The target is the chemoreceptor glutamine deamidase CheD from Burkholderiales: MNVLPLKLRKLTLHPGDVACVDRGECLETLLGSCVAILLTDPRRTVGAMCHVVHAGVPQAVPTRATAYGDVALAEMGRLLRARGIDPQQCLAWVYGGGNMFPNRAGETAAEGNIGAANFEWALGALHQAGIRVLGVALGGHAYRKLRWTVGPDAPEVETVSMARPPRPQLAQERSPA

The starting design is a 63-residue minibinder with three helices: MSEARRALRRLADEMEAIFEARGDPDNARRLRRFFREYARDPEFIDFLIFQFRQALEALRRAR

In silico complex, binder last:
Amino acid sequence: MNVLPLKLRKLTLHPGDVACVDRGECLETLLGSCVAILLTDPRRTVGAMCHVVHAGVPQAVPTRATAYGDVALAEMGRLLRARGIDPQQCLAWVYGGGNMFPNRAGETAAEGNIGAANFEWALGALHQAGIRVLGVALGGHAYRKLRWTVGPDAPEVETVSMARPPRPQLAQERSPA
Amino acid sequence: MSEARRALRRLADEMEAIFEARGDPDNARRLRRFFREYARDPEFIDFLIFQFRQALEALRRAR
């Protein structure tokens, strides 16, 4: 029986969202200073994603608990386990943590770079959990567009620089990639 | 459309004032350019409002 294709299921994550979807479904987000963690089982049957606003745990009763990294990661784990997937056996990607309007050049997380605080938290949390990270695109004076169709292909990430691209000079072409 | 864009402009104006007061004309220029290039896209307006609010919080906490 031929069934007309259902509308492509595409889910856009906003700050604080956590989602868990099946192979073939698509997750998208825009990332400034926030960080996304993407988890999938080795057979690529399920994918989970979060959009973290704040590193660590909330200090008080939060408006959105899953905006906090440790809460978001715990919720991802719960959703994966509900589908029979052990989060510690998952493969990961981490994206985001940009610094679109730096206060000073080279500012660190300790100096108030929220993006750096977020991606440093994310990498540390995955390391503590023993979760293998397959790829990253983090930091910089940039924001990112992320599209991930759960399956064999890696997530698609476009990094958009806040600085203007350099203009080629007639005598100054870039070396080969 | 014009309500969200006005909210974004108010955020941008407040950020710009802070950047100017702290002697950071480069970020003020980036902000003005980014607003001009991206504030027409409805999908990006919500993203920008979020980013500017977060940046304002960070600026107010920083020195």
């Amino acid at each position: 029986m031929n069934v007309l294709p259902l509308k492509l299921r595409k889910l856009t994550l906003h700050p604080g969202d956590v989602a868990c979807v099946d192979r073939g479904e698509c997750l998208e987000t825009l990332l400034g200073s926030c960080v996304a963690i993407l988890l999938t089982d080795p057979r690529r049957t399920v994918g989970a994603m979060c959009h973290v606003v704040h590193a660590g745990v909330p200090q008080a009763v939060p408006t959105r608990a899953t905006a906090y990294g440790d809460v978001a990661l715990a919720e991802m784990g719960r959703l994966l386990r509900a589908r029979g997937i052990d989060p510690q056996q998952c493969l990961a990607w981490v994206y985001g943590g940009g610094n679109m309007f730096p206060n000073r050049a080279g500012e660190t997380a300790a100096e108030g770079n929220i993006g750096a605080a977020n991606f440093e938290w994310a990498l540390g949390a995955l390391h503590q959990a023993g979760i293998r990270v397959l790829g990253v695109a983090l930091g910089g004076h940039a924001y990112r567009k992320l599209r991930w169709t759960v399956g064999p292909d890696a997530p698609e990430v476009e990094t958009v620089s806040m600085a203007r691209p350099p203009r080629p000079q007639l005598a100054q072409e870039r070396s080969p990639a | 459309m014009s309500e969200a864009r006005r909210a974004l402009r108010r955020l941008a104006d407040e950020m710009e004032a802070i950047f100017e007061a702290r002697g950071d004309p480069d970020n003020a220029r980036r902000l003005r350019r980014f607003f001009r290039e991206y504030a027409r896209d409805p999908e990006f307006i919500d993203f920008l409002i979020f980013q500017f609010r977060q940046a304002l919080e960070a600026l107010r906490r920083a020195r």

The site is largely hydrophobic. The binder's Met15, Phe19, Leu31 and Phe52 gather around the target's Phe101, which sits in a loop. The binder's Phe34, Phe44 and Phe47 cover a patch that includes target Leu30, Met100 and Tyr143, while its Asn27 and Gln51 hydrogen-bond to the target's backbone. Every structure and change in binding described here is a prediction, not a measurement.

Q: What happens when the binder is mutated from arginine 22 to serine and glutamine 54 to tyrosine?

A: The mutant ranks far lower than the starting design. Originally Arg22, in helix 1, only grazes target Arg104, and Gln54, in helix 3, rests against target Ile114. The mutant cannot be placed reliably on CheD. A bulky ring at position 54 may fit poorly, but either mutation could be responsible.

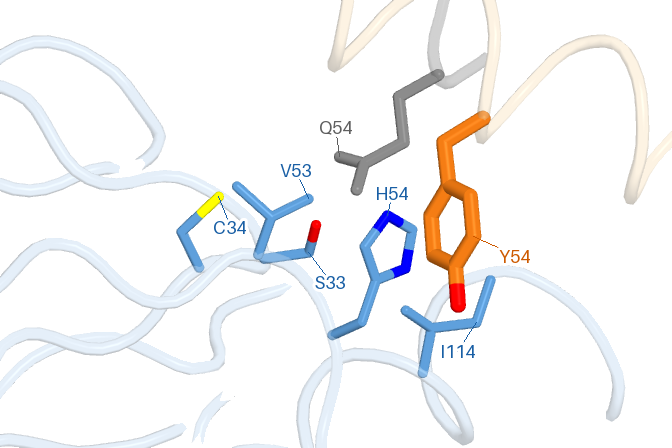
Glutamine 54 to tyrosine, with the old side chain gray, the new one orange, and target residues including Ser33, Val53 and Ile114 blue. Dashes in these pictures mark polar contacts in a single prediction; some don't hold up in repeat predictions, and the text doesn't count them.

Q: What about arginine 30 to alanine with glutamine 51 to valine?

A: This pair is computed to be strongly unfavorable. Arg30, in helix 2, has only glancing contacts, but Gln51, in helix 3, lies against target Gly32 and Met100 and hydrogen-bonds to the backbone of Ser33. Valine's side chain cannot make that bond, a plausible cost, though no dependable structure emerges to confirm it.

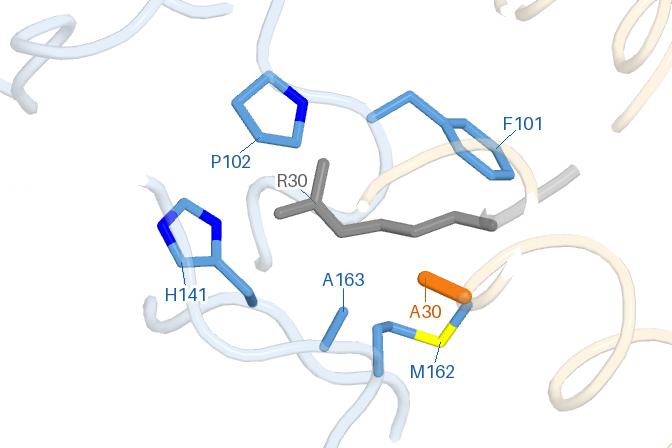
Arginine 30 to alanine, near target Phe101, Pro102 and His141.

Q: How does phenylalanine 47 to valine fare?

A: It ranks lower than the start. The helix 3 ring spans target Leu30, Leu31, Gly32, Met100 and Tyr143, whereas valine, in a shifted binder, meets His14, Pro15 and Leu30. The binder's Gln51 also loses target Met100, and its Phe52 loses Phe101. The shift seems to cost more packing than it recovers.

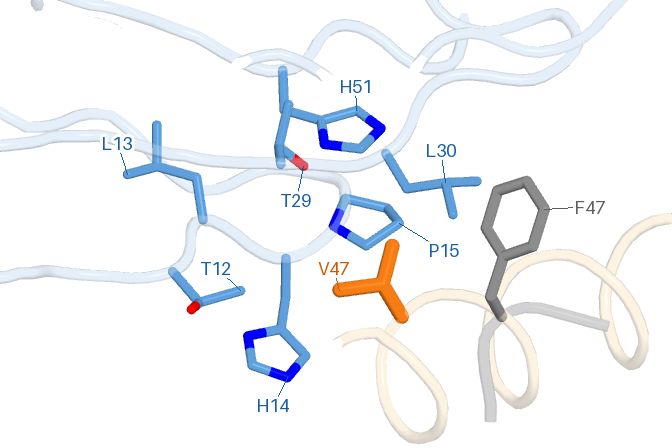
Phenylalanine 47 to valine, with target His14, Pro15 and Leu30.

Q: What follows from arginine 33 to methionine and glutamine 54 to asparagine?

A: The combination is computed to be unfavorable. Arg33, in helix 2, brushes target Ala163 and Arg164, and methionine finds no lasting partner. The shorter Asn54 only skims target Ile114, against which glutamine rests. The binder's Asn27 also loses its hydrogen bond to the backbone of target Pro102, so several small losses may add up.

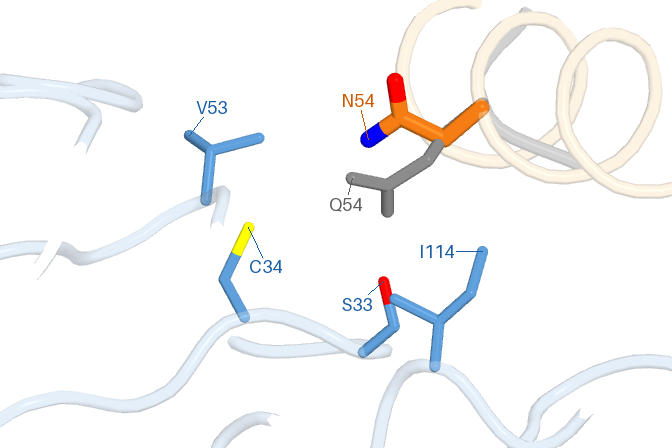
Glutamine 54 to asparagine, beside target Ser33, Val53 and Ile114.

Q: And phenylalanine 50 to tyrosine with phenylalanine 52 to aspartate?

A: This mutant ranks far lower, and its position on the target is uncertain. Both original rings make hydrophobic contacts from helix 3, Phe50 with target Pro15, Cys34 and Val53, and Phe52 with target Phe101. Burying a hydroxyl or a charge against those surfaces is probably costly.

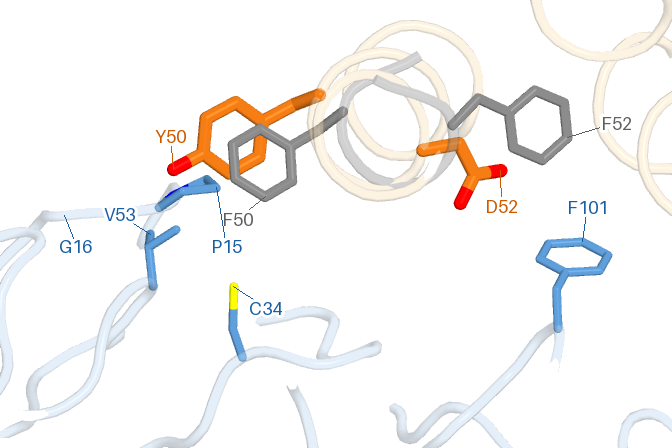
Phenylalanine 50 to tyrosine and phenylalanine 52 to aspartate, laid onto the earlier pose near target Pro15, Val53 and Phe101.

Q: What does phenylalanine 47 to lysine do?

A: It is computed to be highly unfavorable, with no reliable bound arrangement. Lysine puts a charge where the ring covers target Leu30, Met100 and Tyr143, a patch that likely offers little compensation for stripping water from an amino group.

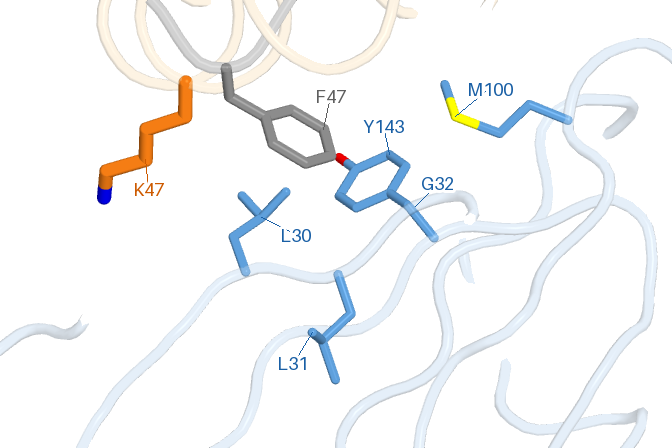
Phenylalanine 47 to lysine, with target Leu30, Met100 and Tyr143.

Q: Where does a mutant with asparagine 27 to tyrosine and glutamine 51 to leucine rank?

A: It ranks lower, so the starting design remains the running best. Both mutations remove amides that hydrogen-bond to the target's backbone, from helix 2 to Pro102 and from helix 3 to Ser33. Losing those bonds may matter, but the mutant's placement is too uncertain to show what replaces them.

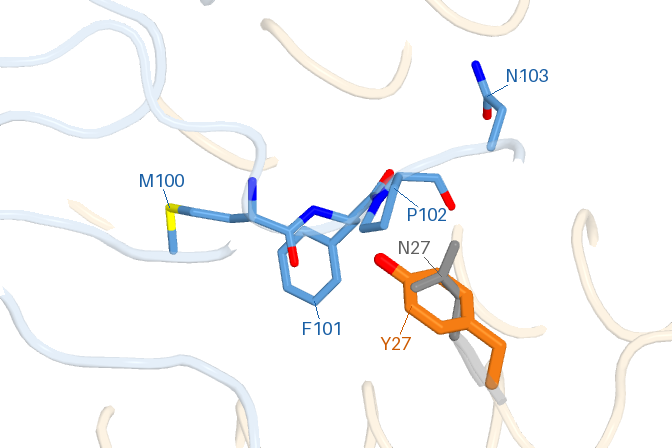
Asparagine 27 to tyrosine, laid onto the earlier pose beside target Phe101, Pro102 and Asn103.

Q: What comes of phenylalanine 47 to isoleucine with alanine 62 to arginine?

A: The mutant ranks higher and becomes the running best, so both mutations carry forward. Ile47 keeps target Leu30 and trades the ring's other partners for His14 and Pro15. Near the end of helix 3, Arg62 lies against target Asn103, which alanine hardly reaches. The binder shifts, bringing its Tyr38 onto target Tyr143 and Val160 and its Asp41 into a salt bridge with target Lys145.

Valine at position 47 has the same partners as isoleucine yet ranks lower. The gain could therefore come from isoleucine's extra carbon, the long arginine, or the new fit they produce together.

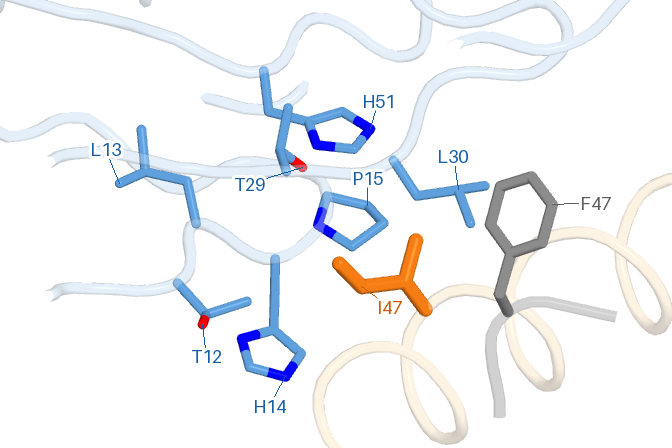
Phenylalanine 47 to isoleucine, near target His14, Pro15 and Leu30.

Q: How does methionine 15 to serine compare?

A: It ranks about level with the running best and is not kept. Either residue at this helix 1 position touches target Phe101. As the binder shifts, its Ile18 gains Phe101 while its Asn27 and Arg30 lose it, and its Arg22 takes over the bond to the backbone of target Pro102. These exchanges may roughly cancel.

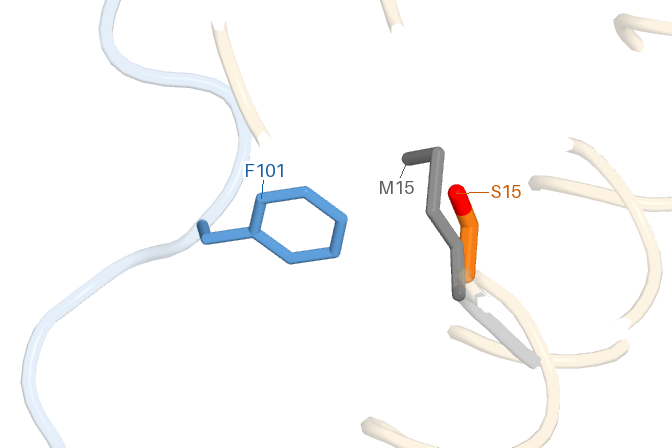
Methionine 15 to serine beside target Phe101, with the old binder laid onto the new pose.

Q: What is the effect of phenylalanine 34 to histidine?

A: It is computed to be favorable, and His34 joins the running best. Phenylalanine reaches from helix 2 to target Met100, Tyr143 and Met162, while the smaller, more polar histidine touches only Val160. The binder resettles, with its Met15 gaining target Met100, its Ile18 gaining Phe101 and its Phe19 gaining Met162. The benefit plausibly lies in this helix 1 packing more than in histidine's own contact.

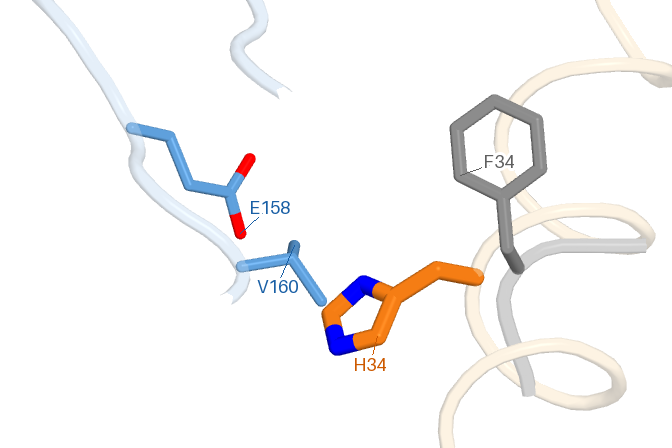
Phenylalanine 34 to histidine near target Glu158 and Val160, with the old binder laid onto the new pose.

Q: What about isoleucine 18 to valine together with phenylalanine 44 to valine?

A: The pair ranks far lower, with no trustworthy pose. Ile18 touches target Phe101, and Phe44, early in helix 3, spreads across the target's strands at Thr12, Glu28, Thr29, Leu30 and Lys145. Valine is probably too small to replace that ring, though the two mutations cannot be judged separately.

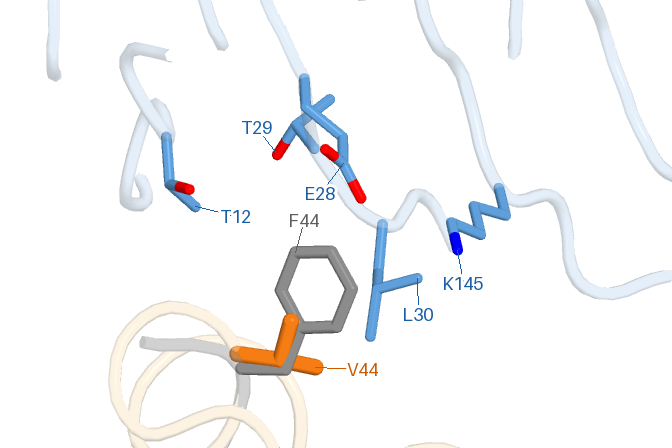
Phenylalanine 44 to valine, laid onto the earlier pose by target Thr12, Glu28, Leu30 and Lys145.

Q: How do arginine 22 to glutamine and leucine 31 to alanine fare?

A: Together they are computed to be unfavorable. Arg22 bonds to the backbone of target Pro102 but sits near the like-charged Arg104; glutamine instead has a backbone hydrogen bond with Arg104. In helix 2, Leu31 grazes target Met100 and Met162, while alanine meets Phe101 as the binder moves. Helix 1 loses its newly gained packing, which may outweigh the relief of charge repulsion.

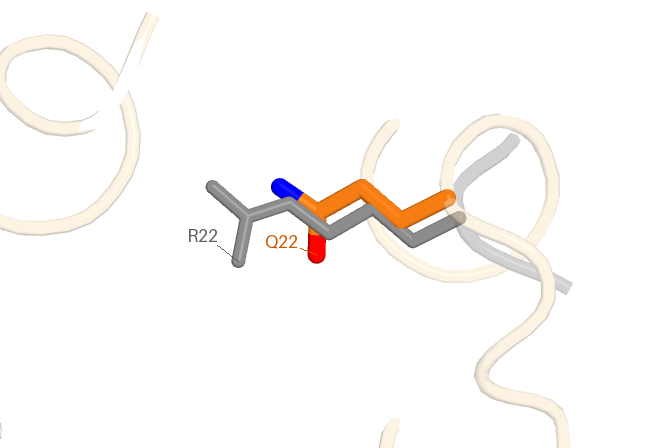
Arginine 22 to glutamine, with the old binder laid onto the new pose and no target residue close enough to draw.

Q: What happens with glutamine 51 to aspartate and leucine 59 to phenylalanine?

A: This mutant ranks higher, and both mutations pass into the running best. Gln51 hydrogen-bonds to target His51 and the backbone of Gly32 and Ser33; the shorter aspartate bonds instead to target Tyr143, whose hydroxyl suits a carboxylate. Farther along helix 3, Phe59 keeps leucine's contact with target Phe101, now ring against ring. The binder's Phe35 also gains target Tyr143 and Met162, and its Arg30 bonds to the backbone of target Ser161. Either mutation, or both, may supply the advantage.

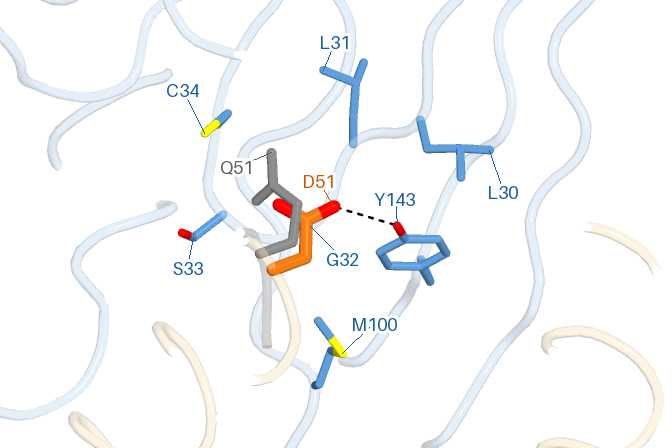
Glutamine 51 to aspartate, with target Gly32, Ser33 and Tyr143.

Q: And methionine 15 to leucine with aspartate 46 to glutamate?

A: The result is computed to be strongly unfavorable, and the binder cannot be positioned with confidence. Met15 nestles against target Met100 and Phe101, while Asp46, in helix 3, scarcely reaches target His14. Branched leucine might fit less easily than flexible methionine, but serine is tolerated there in an earlier design, so the cause remains open.

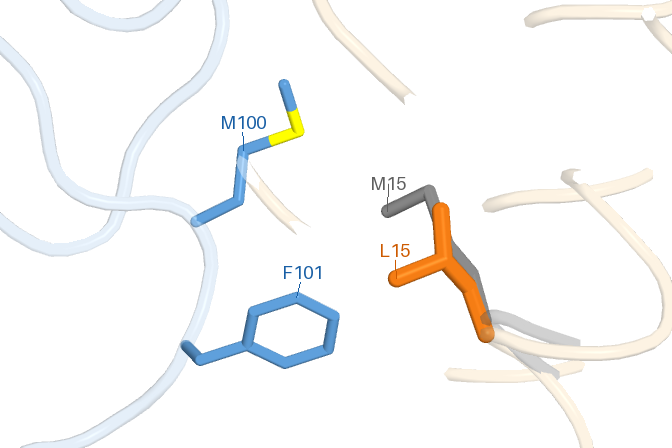
Methionine 15 to leucine, laid onto the earlier pose against target Met100 and Phe101.

Q: What do arginine 29 to glutamate and arginine 33 to tyrosine bring?

A: The mutant ranks far lower than the running best. Neither helix 2 arginine has a steady target partner, whereas Glu29 forms salt bridges with target Arg164 and Arg167, and both new residues touch Pro165. However, the binder shifts and helix 1 loses contacts with target Met100, Phe101 and Met162. Salt bridges to the target's tail appear to be a poor exchange for that packing.

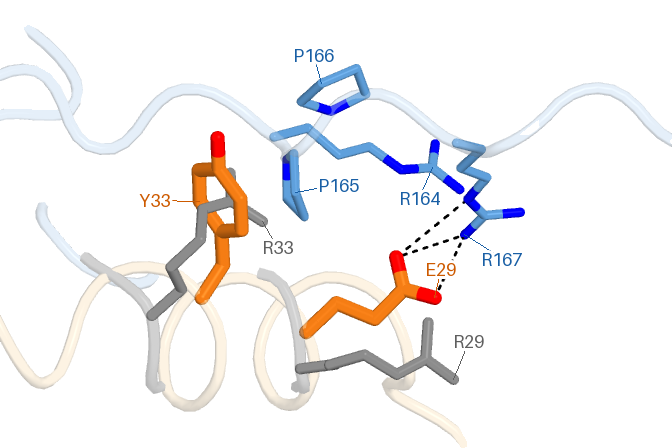
Arginine 29 to glutamate and arginine 33 to tyrosine near target Arg164, Pro165 and Arg167, with the old binder laid onto the new pose.

Q: What does arginine 33 to tyrosine do alone?

A: It too ranks far lower. Neither side chain holds a lasting target contact, yet the pose moves and the same helix 1 contacts disappear, even as the binder's Asp51 gains a bond to the backbone of target Gly32. This mutation is thus enough for a large predicted loss, although its own contacts do not explain why.

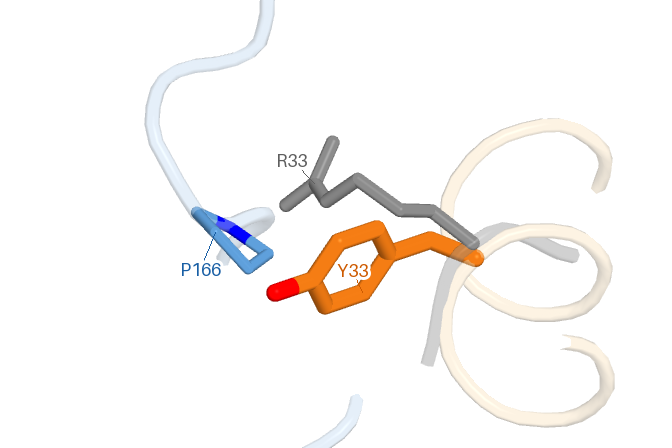
Arginine 33 to tyrosine near target Pro166, with the old binder laid onto the new pose.

Q: How does glutamine 54 to leucine with alanine 58 to glutamine compare?

A: It is computed to be very unfavorable. Leu54 gives up glutamine's hydrogen bond to target Ser33 for contact with Val53 and Ile114. One helical turn along, Gln58 also reaches target Ile114, where alanine has no steady contact. The binder adopts a different pose, suggesting that these contacts come at the expense of the previous fit.

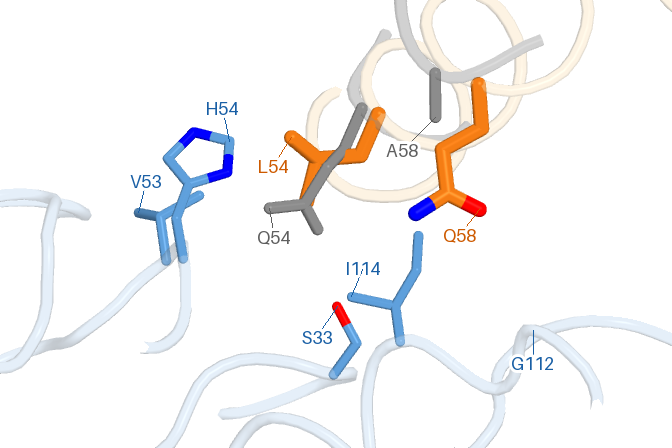
Glutamine 54 to leucine and alanine 58 to glutamine near target Ser33, Val53 and Ile114, with the old binder laid onto the new pose.

Q: What results from arginine 33 to tyrosine with aspartate 46 to glutamate?

A: This mutant ranks far lower. Tyr33 gains a contact with target Pro165 that arginine lacks, and Glu46, like aspartate, merely brushes target His14. The binder's Glu43 comes near the like-charged target Glu28, and helix 1 again loses packing. That loss recurs in every mutant carrying Tyr33, making tyrosine the likelier cause.

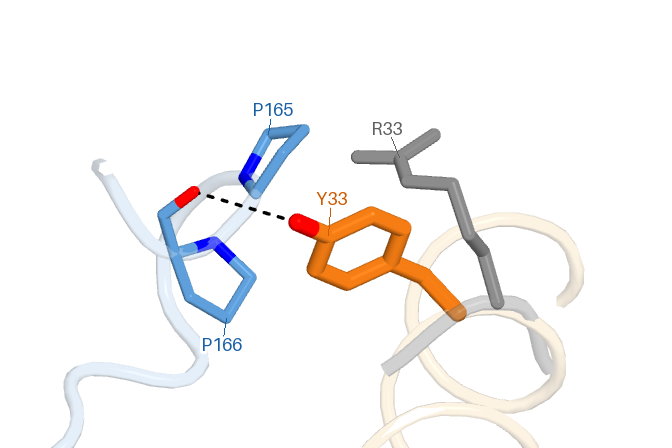
Arginine 33 to tyrosine beside target Pro165 and Pro166, with the old binder laid onto the new pose.

The overall best design ranks far higher than the start and has a confidently predicted interface. It carries phenylalanine 34 to histidine, phenylalanine 47 to isoleucine, glutamine 51 to aspartate, leucine 59 to phenylalanine and alanine 62 to arginine.

Its sequence is: MSEARRALRRLADEMEAIFEARGDPDNARRLRRHFREYARDPEFIDILIFDFRQALEAFRRRR

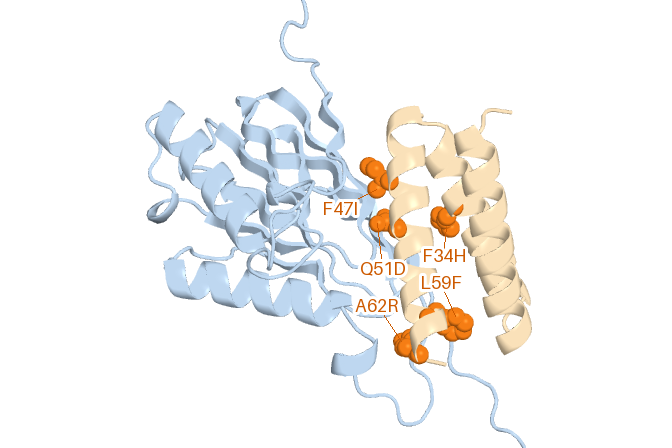
The whole final complex, with the target pale blue, the binder pale orange and the side chains that differ from the start as orange spheres.

The predictions favor a binder that surrounds CheD's Met100 and Phe101 with hydrophobic side chains, here Met15, Ile18 and Phe19 from helix 1 and Phe52, Ala55, Leu56 and Phe59 from helix 3. A second group, the binder's Phe35, Tyr38, Phe44, Ile47 and Leu48, covers the strands around target Leu30 and Tyr143. Larger is not always preferred: histidine outranks phenylalanine at binder position 34, apparently by letting helix 1 settle against the target.

Around this packing, the favored design uses polar side chains with specific partners. Its Asp51 bonds to target Tyr143, its Gln54 to Ser33, and its Arg22 and Arg30 to the target's backbone, while its Arg62 forms a salt bridge with target Glu107.

The predictions argue against lysine or valine at binder position 47 and tyrosine at 33. Less certainly, since the evidence comes from paired mutations, they disfavor a charge at 52, a small residue at 44, aliphatic residues at 51 and replacement of Gln54. New contacts at the edge of the site are not computed to pay off when they come with lost packing on the target's Met100, Phe101 and Met162.